# A nanobody against a Mycolicibacterium helix-turn-helix protein

An arginine projects from one helix of this target, a helix-turn-helix protein from Mycolicibacterium, and the starting nanobody gathers its CDR3 loop around it. CDR2 lies along the same helix and reaches the target's C-terminal tail. All structures and binding outcomes here are computational predictions, not experimental measurements.

Target sequence: MVRVPLSPEQIRAGQRLGALIRTARAGRAPDEIARAAGISPETLRKIEVGRMPSPSFGTVVGLCEALGLPLQQAVEVWRGDGDEQIAI

Starting nanobody: QVQLVESGGGSVQAGGSLRLSCAASGSTFNVTTYGWFRQAPGKEREGVAALILNDGYTYYANSVKGRFTVSLDNAKNTVYLQMNSLKPEDTALYYCAAYTDSEDESGELSYKDYWGQGTQVTVSA

Structure prediction before any mutation:
């Protein structure tokens, strides 16, 4: 594992992507989704909680296919494009 | 422990609006994301919208973009889903969920999803 310091923006992007994937999974078993995407369940958990904010492109494609999630939506969410941000 | 109670469901004609509420209680300070989900008869549950609390980002399933809006009232620990321009295909049992995450000192991840019991939305043609 290679660790590189990430910008605050990259950390937020990873957290958004992870939340999107976790939401698209909609409570389905993580092991099933991980297997379909060709990754370990632990890797999926790290992605979903934002611990792996820049997963490989192949991993993102595999997850989107496993979840029926349009790849363009993952791109938009990672970039922070699209719908409004709200104050919290 | 987080408890979630949905309300605001009901019957409405196509084109109408409803606002769903999800009152959260318990250890809500650990929540990282609130999500809205729905399940129509004979279909799998699907994610509808989510609010990521660390930066306030919201996202929506493509089928509801432009029609549904998620919001949060922090003072009441209540998440809302405003549903406009409702269609018969929006008919479903709607759930809210809260995601919590934690990591121990060894880096081991622990995360839990909490779910409400759901509120029915029925849209007639």
């Amino acid at each position: 594992m290679v660790r590189v310091p990430l910008s605050p923006e990259q950390i937020r992007a990873g957290q958004r992507l992870g939340a999107l994937i976790r939401t698209a999974r909609a409570g389905r078993a993580p092991d099933e989704i991980a297997r379909a995407a060709g990754i370990s369940p632990e890797t999926l958990r790290k992605i979903e909680v934002g611990r792996m904010p820049s997963p490989s492109f192949g991993t993102v494609v595999g997850l989107c296919e496993a979840l029926g999630l349009p790849l363009q939506q993952a791109v938009e969410v990672w970039r922070g494009d699209g719908d409004e941000q709200i104050a919290i | 422990q987080v408890q979630l109670v949905e309300s605001g469901g009901g019957s409405v004609q196509a084109g109408g609006s409803l606002r769903l509420s999800c009152a959260a209680s318990g250890s809500t300070f650990n929540v990282t994301t609130y999500g809205w989900f729905r399940q129509a008869p004979g279909k799998e549950r699907e994610g509808v919208a989510a609010l990521i609390l660390n930066d306030g980002y919201t996202y929506y399933a493509n089928s509801v973009k432009g029609r549904f809006t998620v919001s949060l009232d922090n003072a009441k620990n209540t998440v809302y889903l405003q549903m406009n321009s409702l269609k018969p295909e929006d008919t479903a049992l709607y759930y809210c969920a809260a995601y919590t995450d934690s990591e121990d000192e060894s880096g081991e991840l622990s995360y839990k999803d909490y779910w409400g019991q759901g509120t029915q939305v029925t849209v007639s043609a």

The arginine is the target's Arg22. Numbering is sequential along each chain, with no antibody scheme. Each design makes one replacement in the reference, the best nanobody so far, which changes only when a design improves on it.

## The target's tail and its Val49 patch

L53W replaces a CDR2 leucine that only grazes the target's Ile88. With L53W, the binder likely ranks below the reference in affinity. The tryptophan finds no lasting partner, and the nanobody loses contacts with the target's Ile86 and Ala26. The bulky ring may disturb the loop while offering nothing in return.

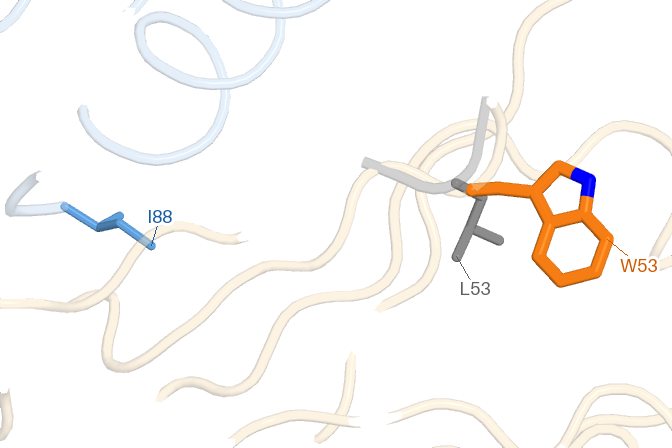
L53W near the target's Ile88, with the old side chain gray, the new one orange and target residues blue. The close-ups each come from a single predicted structure, whose polar contacts are dashed; the text goes by what most predictions agree on, which may be fewer bonds.

D101F changes a CDR3 aspartate that rests against the target's Val49. The model output is essentially unaltered binding. Phenylalanine touches Val49 and also the target's Arg51, but this extra contact brings no evident benefit, so Asp101 stays.

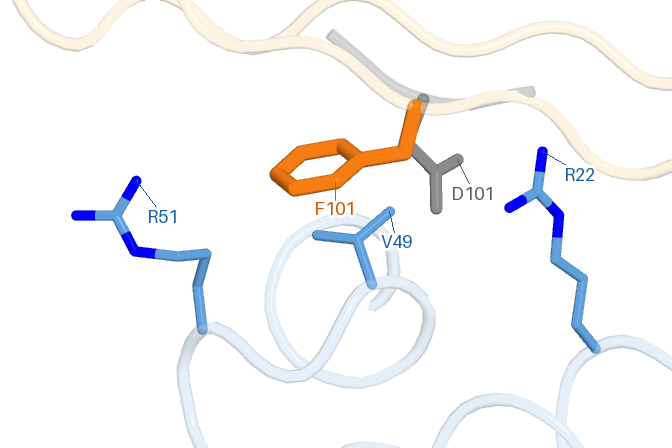
D101F with the target's Arg22, Val49 and Arg51.

L51V shortens a CDR2 leucine lying against the target's Ile86. For this binder, the replacement is predicted to be binding-neutral. Valine still reaches Ile86, suggesting that either aliphatic side chain suffices. Leu51 is kept.

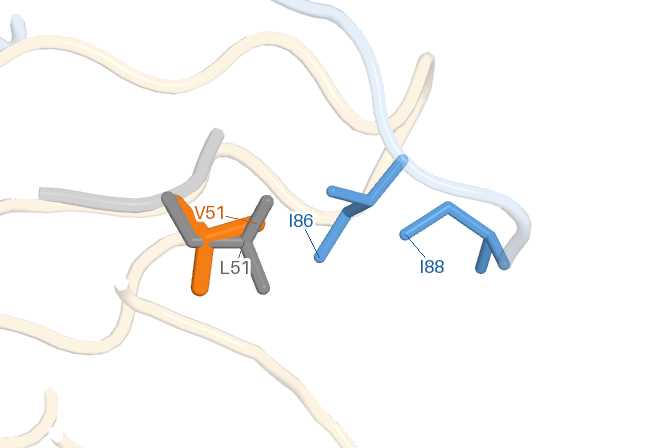
L51V with the target's Ile86 and Ile88.

D101L returns to the aspartate beside the target's Val49. Once it is made, the modelled interaction is undermined. Leucine keeps that contact, while a backbone hydrogen bond to the target's Arg45 appears elsewhere and one to Ile86 disappears. These contacts do not explain why leucine fares worse than phenylalanine.

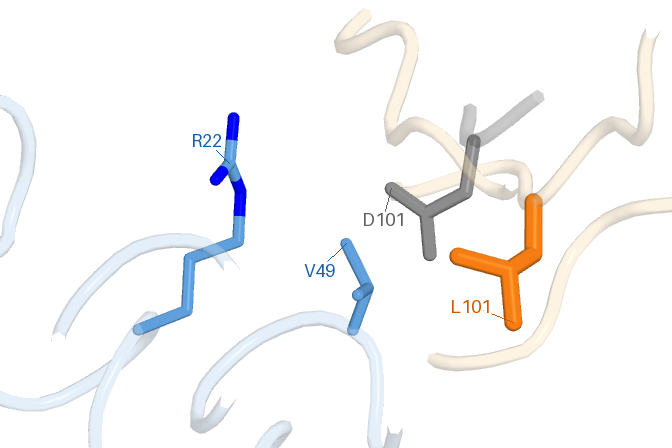
D101L with the target's Arg22 and Val49.

## The charged partner of Arg22

D113Y replaces the CDR3 aspartate that forms a salt bridge with the target's Arg22. This variant is expected to bind far less tightly than the reference. The model cannot place it reliably on the target, so no new contacts can be read. Losing the charge pair is a plausible cause, though tyrosine's bulk could also contribute.

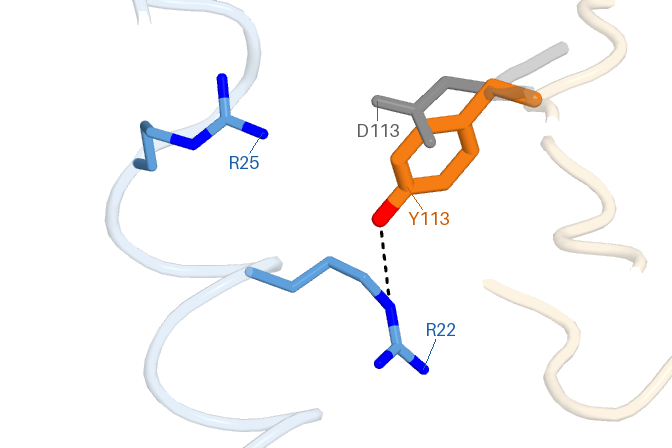
D113Y with the target's Arg22 and Arg25.

## CDR2 along the helix

Y57M removes a CDR2 tyrosine that lies against the target's Arg16, Val77, Gly80 and Gln85 and hydrogen-bonds to the Asp81 backbone. The prediction flags a large affinity loss. Methionine retains only Arg16 and Gly80, and the nanobody shifts on the target. A flexible chain apparently cannot stand in for a broad ring tipped with a hydroxyl.

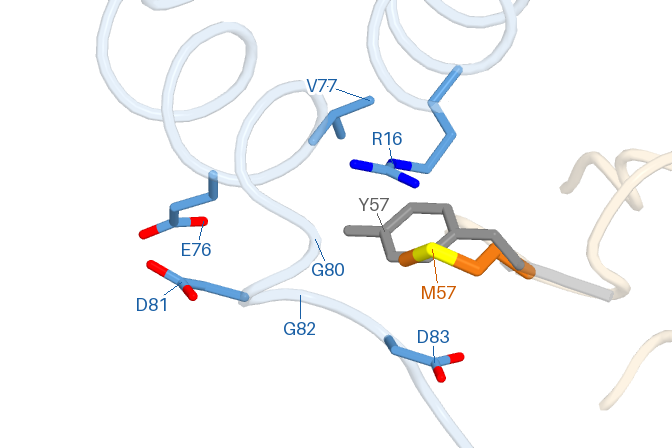
Y57M with the target's Arg16, Val77, Gly80 and Asp81.

Y59R changes a CDR2 tyrosine nestled among the target's Ala19, Leu20, Thr23 and Val77, with hydrogen bonds to Thr23 and the backbone of Ala19 and Leu20. With Y59R, the binder likely ranks below the reference. Arginine keeps Val77 but turns toward the target's Gln73 and Glu76, which the binder's Tyr60 and Lys65 release. Its new salt bridge thus seems only to replace an existing one, at the cost of the tyrosine's hold on the helix.

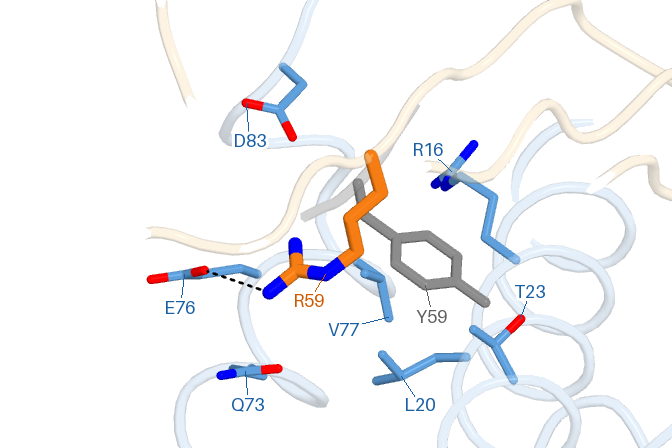
Y59R with the target's Leu20, Thr23, Gln73, Glu76 and Val77.

D55N neutralizes a CDR2 aspartate that touches the target's Arg12 and forms a salt bridge with Arg16. The model returns impaired binding. Asparagine merely brushes the target's Arg12, Gln15 and Arg16, and contacts with Ile86 lapse. It probably gives up the charge attraction without reaching far enough to bond well.

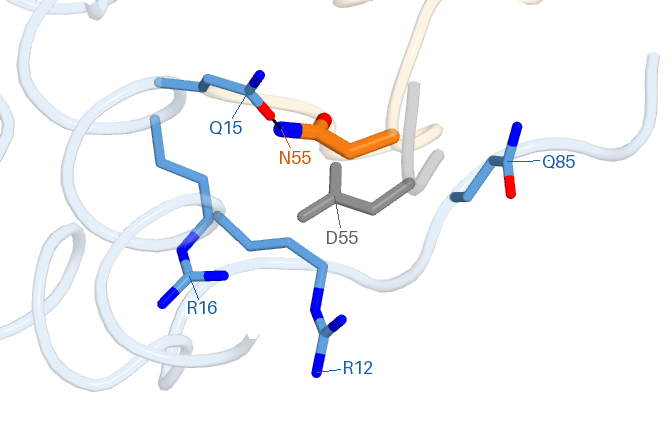
D55N with the target's Arg12, Gln15 and Arg16.

D55Q replaces the same aspartate, the partner of the target's Arg12 and Arg16, with a longer amide. For this binder, D55Q is predicted to help binding, and it enters the reference. Glutamine lies along both arginines and hydrogen-bonds to the target's Gln15, Arg16 and the Arg12 backbone. One extra methylene appears to bring the amide within range. The Ile86 contacts vanish here too, so losing them need not be costly.

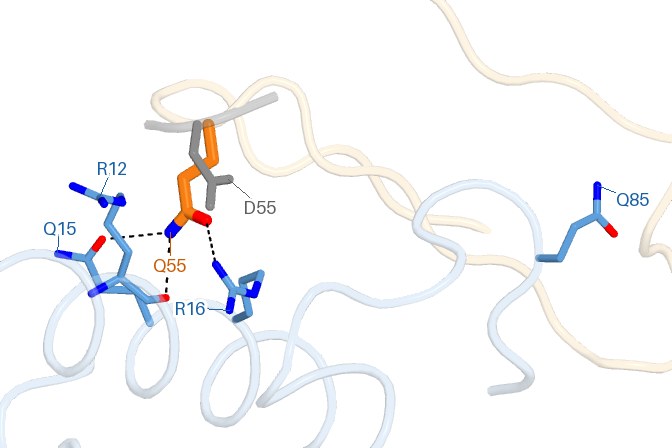
D55Q with the target's Arg12, Gln15 and Arg16.

Y57K revisits the tyrosine, which now touches the target's Arg16, Val77 and Gly80 and bonds to the Asp81 backbone. Once it is made, the computed interaction weakens. Lysine finds the target's Gly80 backbone and a salt bridge with Glu84, but the binder's Tyr59 loses its bonds to the helix backbone. The new charge pair seems a poor trade for the ring.

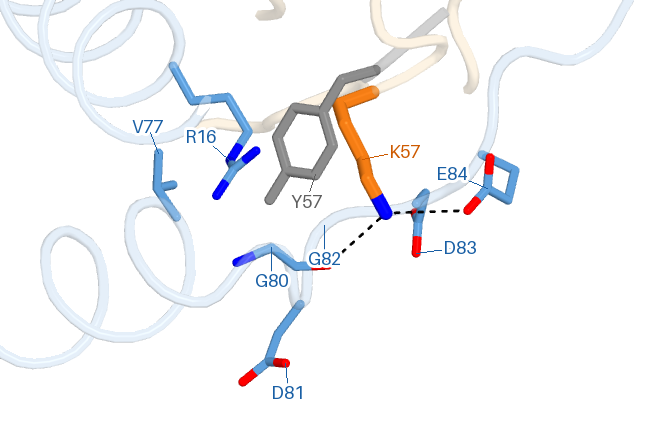
Y57K with the target's Arg16, Val77, Gly80, Asp81 and Glu84.

## The Arg22–Thr23 surface and the Arg16 flank

Y99H alters a CDR3 tyrosine that lies against the target's Arg22 and Thr23 and hydrogen-bonds to Thr23. The Y99H variant is expected to bind more tightly, and it becomes the reference. Histidine touches both residues without the hydrogen bonding. A smaller ring may fit more comfortably, and the hydroxyl appears dispensable.

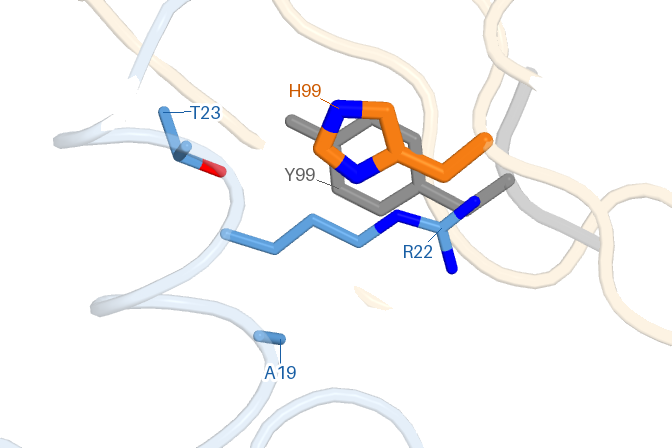
Y99H with the target's Ala19, Arg22 and Thr23.

Y57N puts a short amide in place of the tyrosine spanning the target's Arg16, Val77, Gly80 and Asp81. The model flags a steep drop in affinity. Asparagine reaches only Arg16, and the binder's Tyr59 loses its hydrogen bonds to the helix. Together with the lysine result, this suggests that Tyr57 also helps seat its fellow tyrosine.

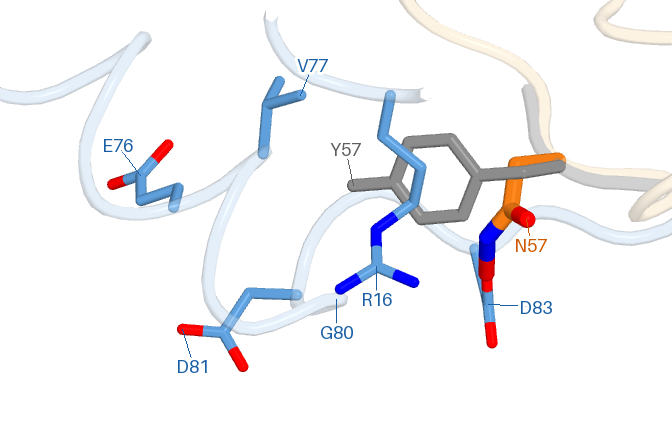
Y57N with the target's Arg16, Val77, Gly80 and Asp81.

H99E exchanges the histidine on the target's Arg22 and Thr23 for an acid. With H99E, the binder likely ranks far below the reference. No dependable binding arrangement emerges. Although glutamate might seem a natural partner for arginine, this position probably needs a ring's flat surface more than a charge.

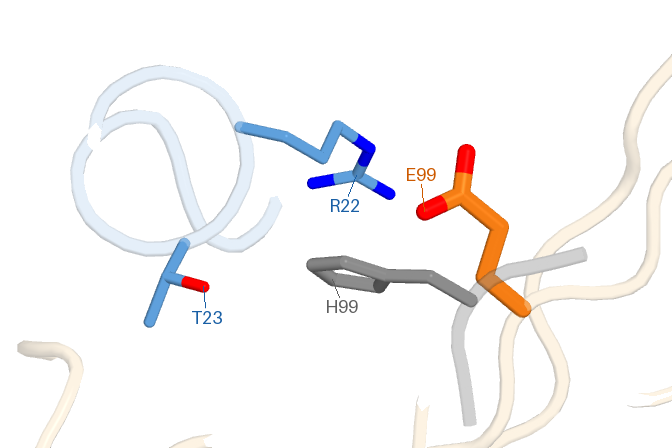
H99E with the target's Arg22 and Thr23.

T100D changes a CDR3 threonine whose backbone hydrogen-bonds to the target's Arg22. Modelled binding is about unaltered, and Thr100 stays. The aspartate hardly meets Arg22, while the binder's Asp101 gains a salt bridge to it and His99 loses touch with the target's Thr23. The gains and losses may cancel.

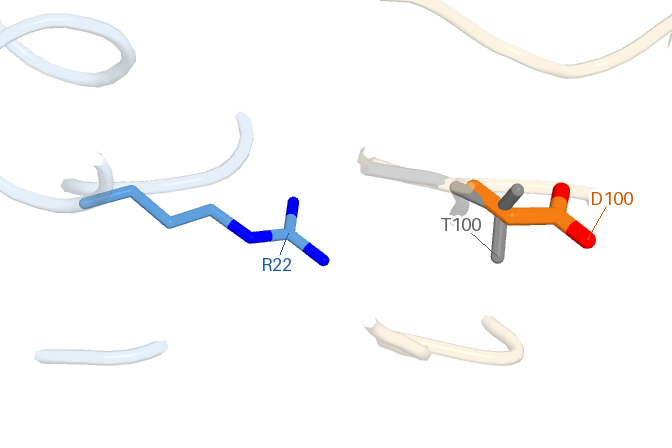
T100D with the target's Arg22.

Q55K replaces the glutamine bonded to the target's Arg12, Gln15 and Arg16. For this binder, Q55K is predicted to hinder binding severely. The model finds no convincing placement for the nanobody. A positive charge beside two arginines is probably repelled, and lysine cannot accept hydrogen bonds as the amide does.

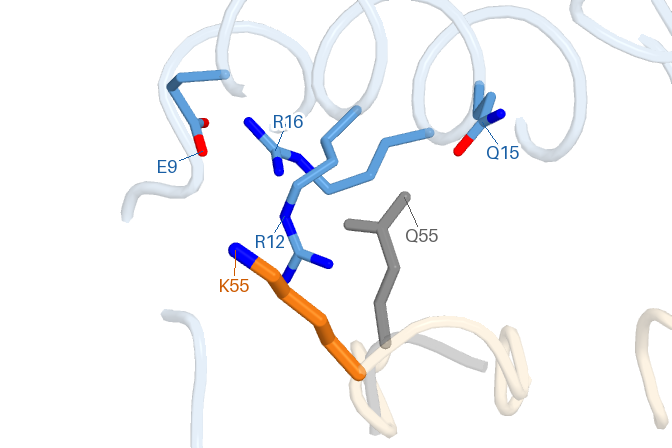
Q55K laid onto the reference's pose, with the target's Glu9, Arg12, Gln15 and Arg16.

## CDR3 around Arg22

H99F swaps the histidine against the target's Arg22 and Thr23 for a nonpolar ring. Once it is made, the predicted interaction is strengthened, and Phe99 joins the reference. Phenylalanine touches the same residues, while the binder's Tyr59 gains contact with the target's Ala19 and Asp113 adds a salt bridge to the target's Arg25. A plain ring may best suit the hydrocarbon parts of arginine and threonine.

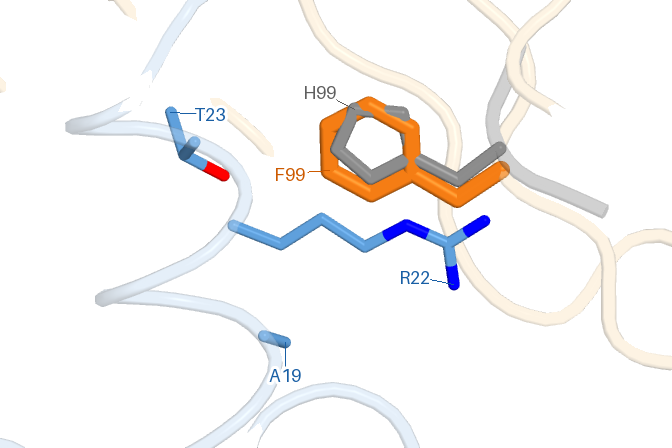
H99F with the target's Ala19, Arg22 and Thr23.

K112R changes a CDR3 lysine that bonds to the target's Arg22 through its backbone. This variant is predicted to bind about as well as the reference, which keeps Lys112. Arginine makes the same bond, as expected when the main chain does the work.

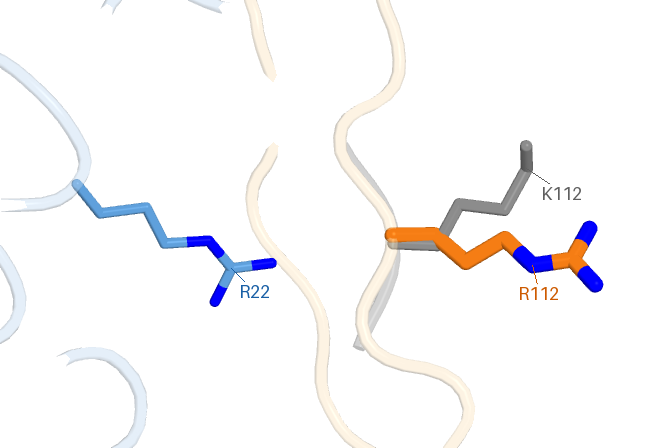
K112R with the target's Arg22.

F99V trims the phenylalanine lying on the target's Arg22 and Thr23 to a small branched side chain. The prediction flags an affinity loss. Valine only skims the target's Arg22 and Val49, and the nanobody shifts, gaining contacts with Gln15 and Arg51 but losing backbone bonds to Ala26 and Gln85. Hydrophobicity alone seems insufficient without the ring's reach.

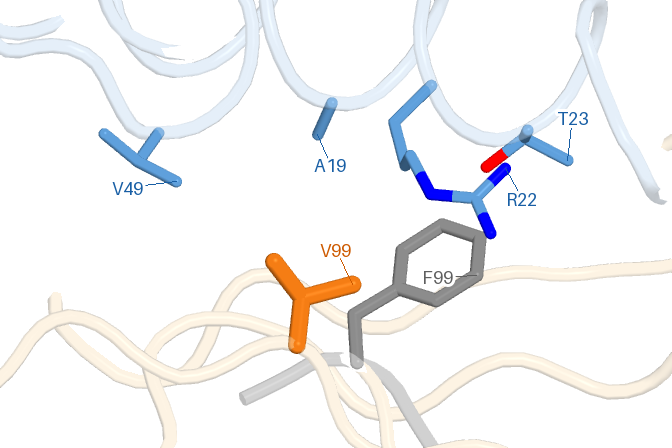
F99V with the target's Ala19, Arg22, Thr23 and Val49.

F99W instead enlarges the ring that meets the target's Arg22 and Thr23. With F99W, the binder likely ranks far below the reference. Tryptophan keeps Arg22 but loses Thr23, and CDR2 gives up contacts with the target's Ala19 and Gln85. The double ring is probably too large for this space.

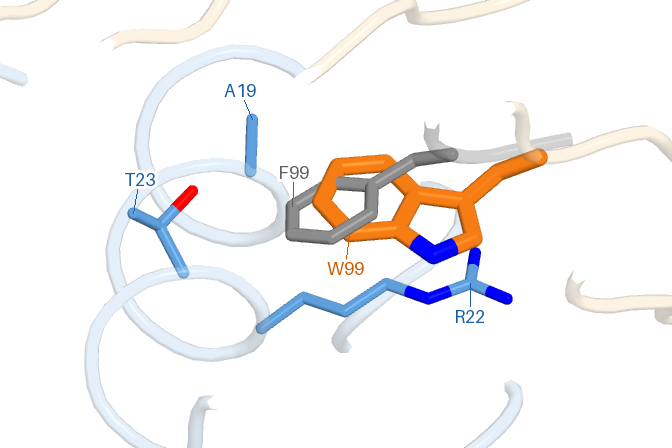
F99W with the target's Ala19, Arg22 and Thr23.

## The whole interface

The best design overall carries D55Q and Y99F, the latter reached by way of histidine. It is predicted to bind far better than the starting nanobody, with a confidently modelled interface.

Final nanobody: QVQLVESGGGSVQAGGSLRLSCAASGSTFNVTTYGWFRQAPGKEREGVAALILNQGYTYYANSVKGRFTVSLDNAKNTVYLQMNSLKPEDTALYYCAAFTDSEDESGELSYKDYWGQGTQVTVSA

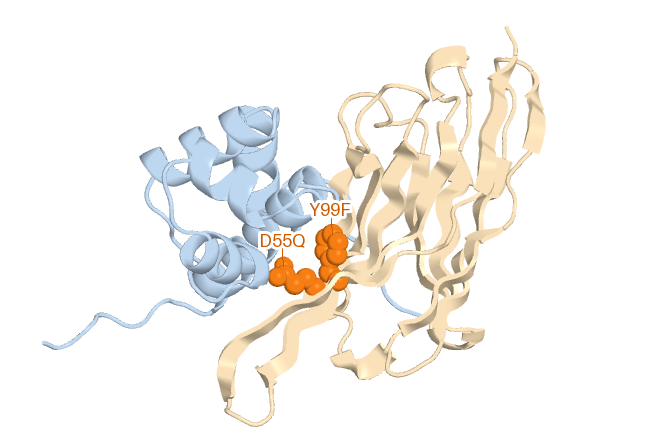
The final complex, with the target pale blue, the binder pale orange and side chains that differ from the start as orange spheres.

The predictions favor a binder that grips the target's helix from Arg12 to Arg25. Against the target's Arg22 and Thr23, binder position 99 does best with a single nonpolar ring, and position 113 is best left as the aspartate that pairs with Arg22 and Arg25. Facing the target's Arg12, Gln15 and Arg16, position 55 does best with glutamine, a neutral hydrogen-bonding group with enough reach. Tyrosines at binder positions 57 and 59 bridge that helix and the target's Val77, combining ring surface with hydrogen bonds.

Binder positions 51, 100 and 112 tolerate the replacements tried without predicted gain, as does 101 with phenylalanine but not leucine. The models argue against tryptophan at 53 or 99, valine or glutamate at 99, lysine or asparagine at 55, and trading either CDR2 tyrosine for a flexible or short side chain, even one that makes a new salt bridge.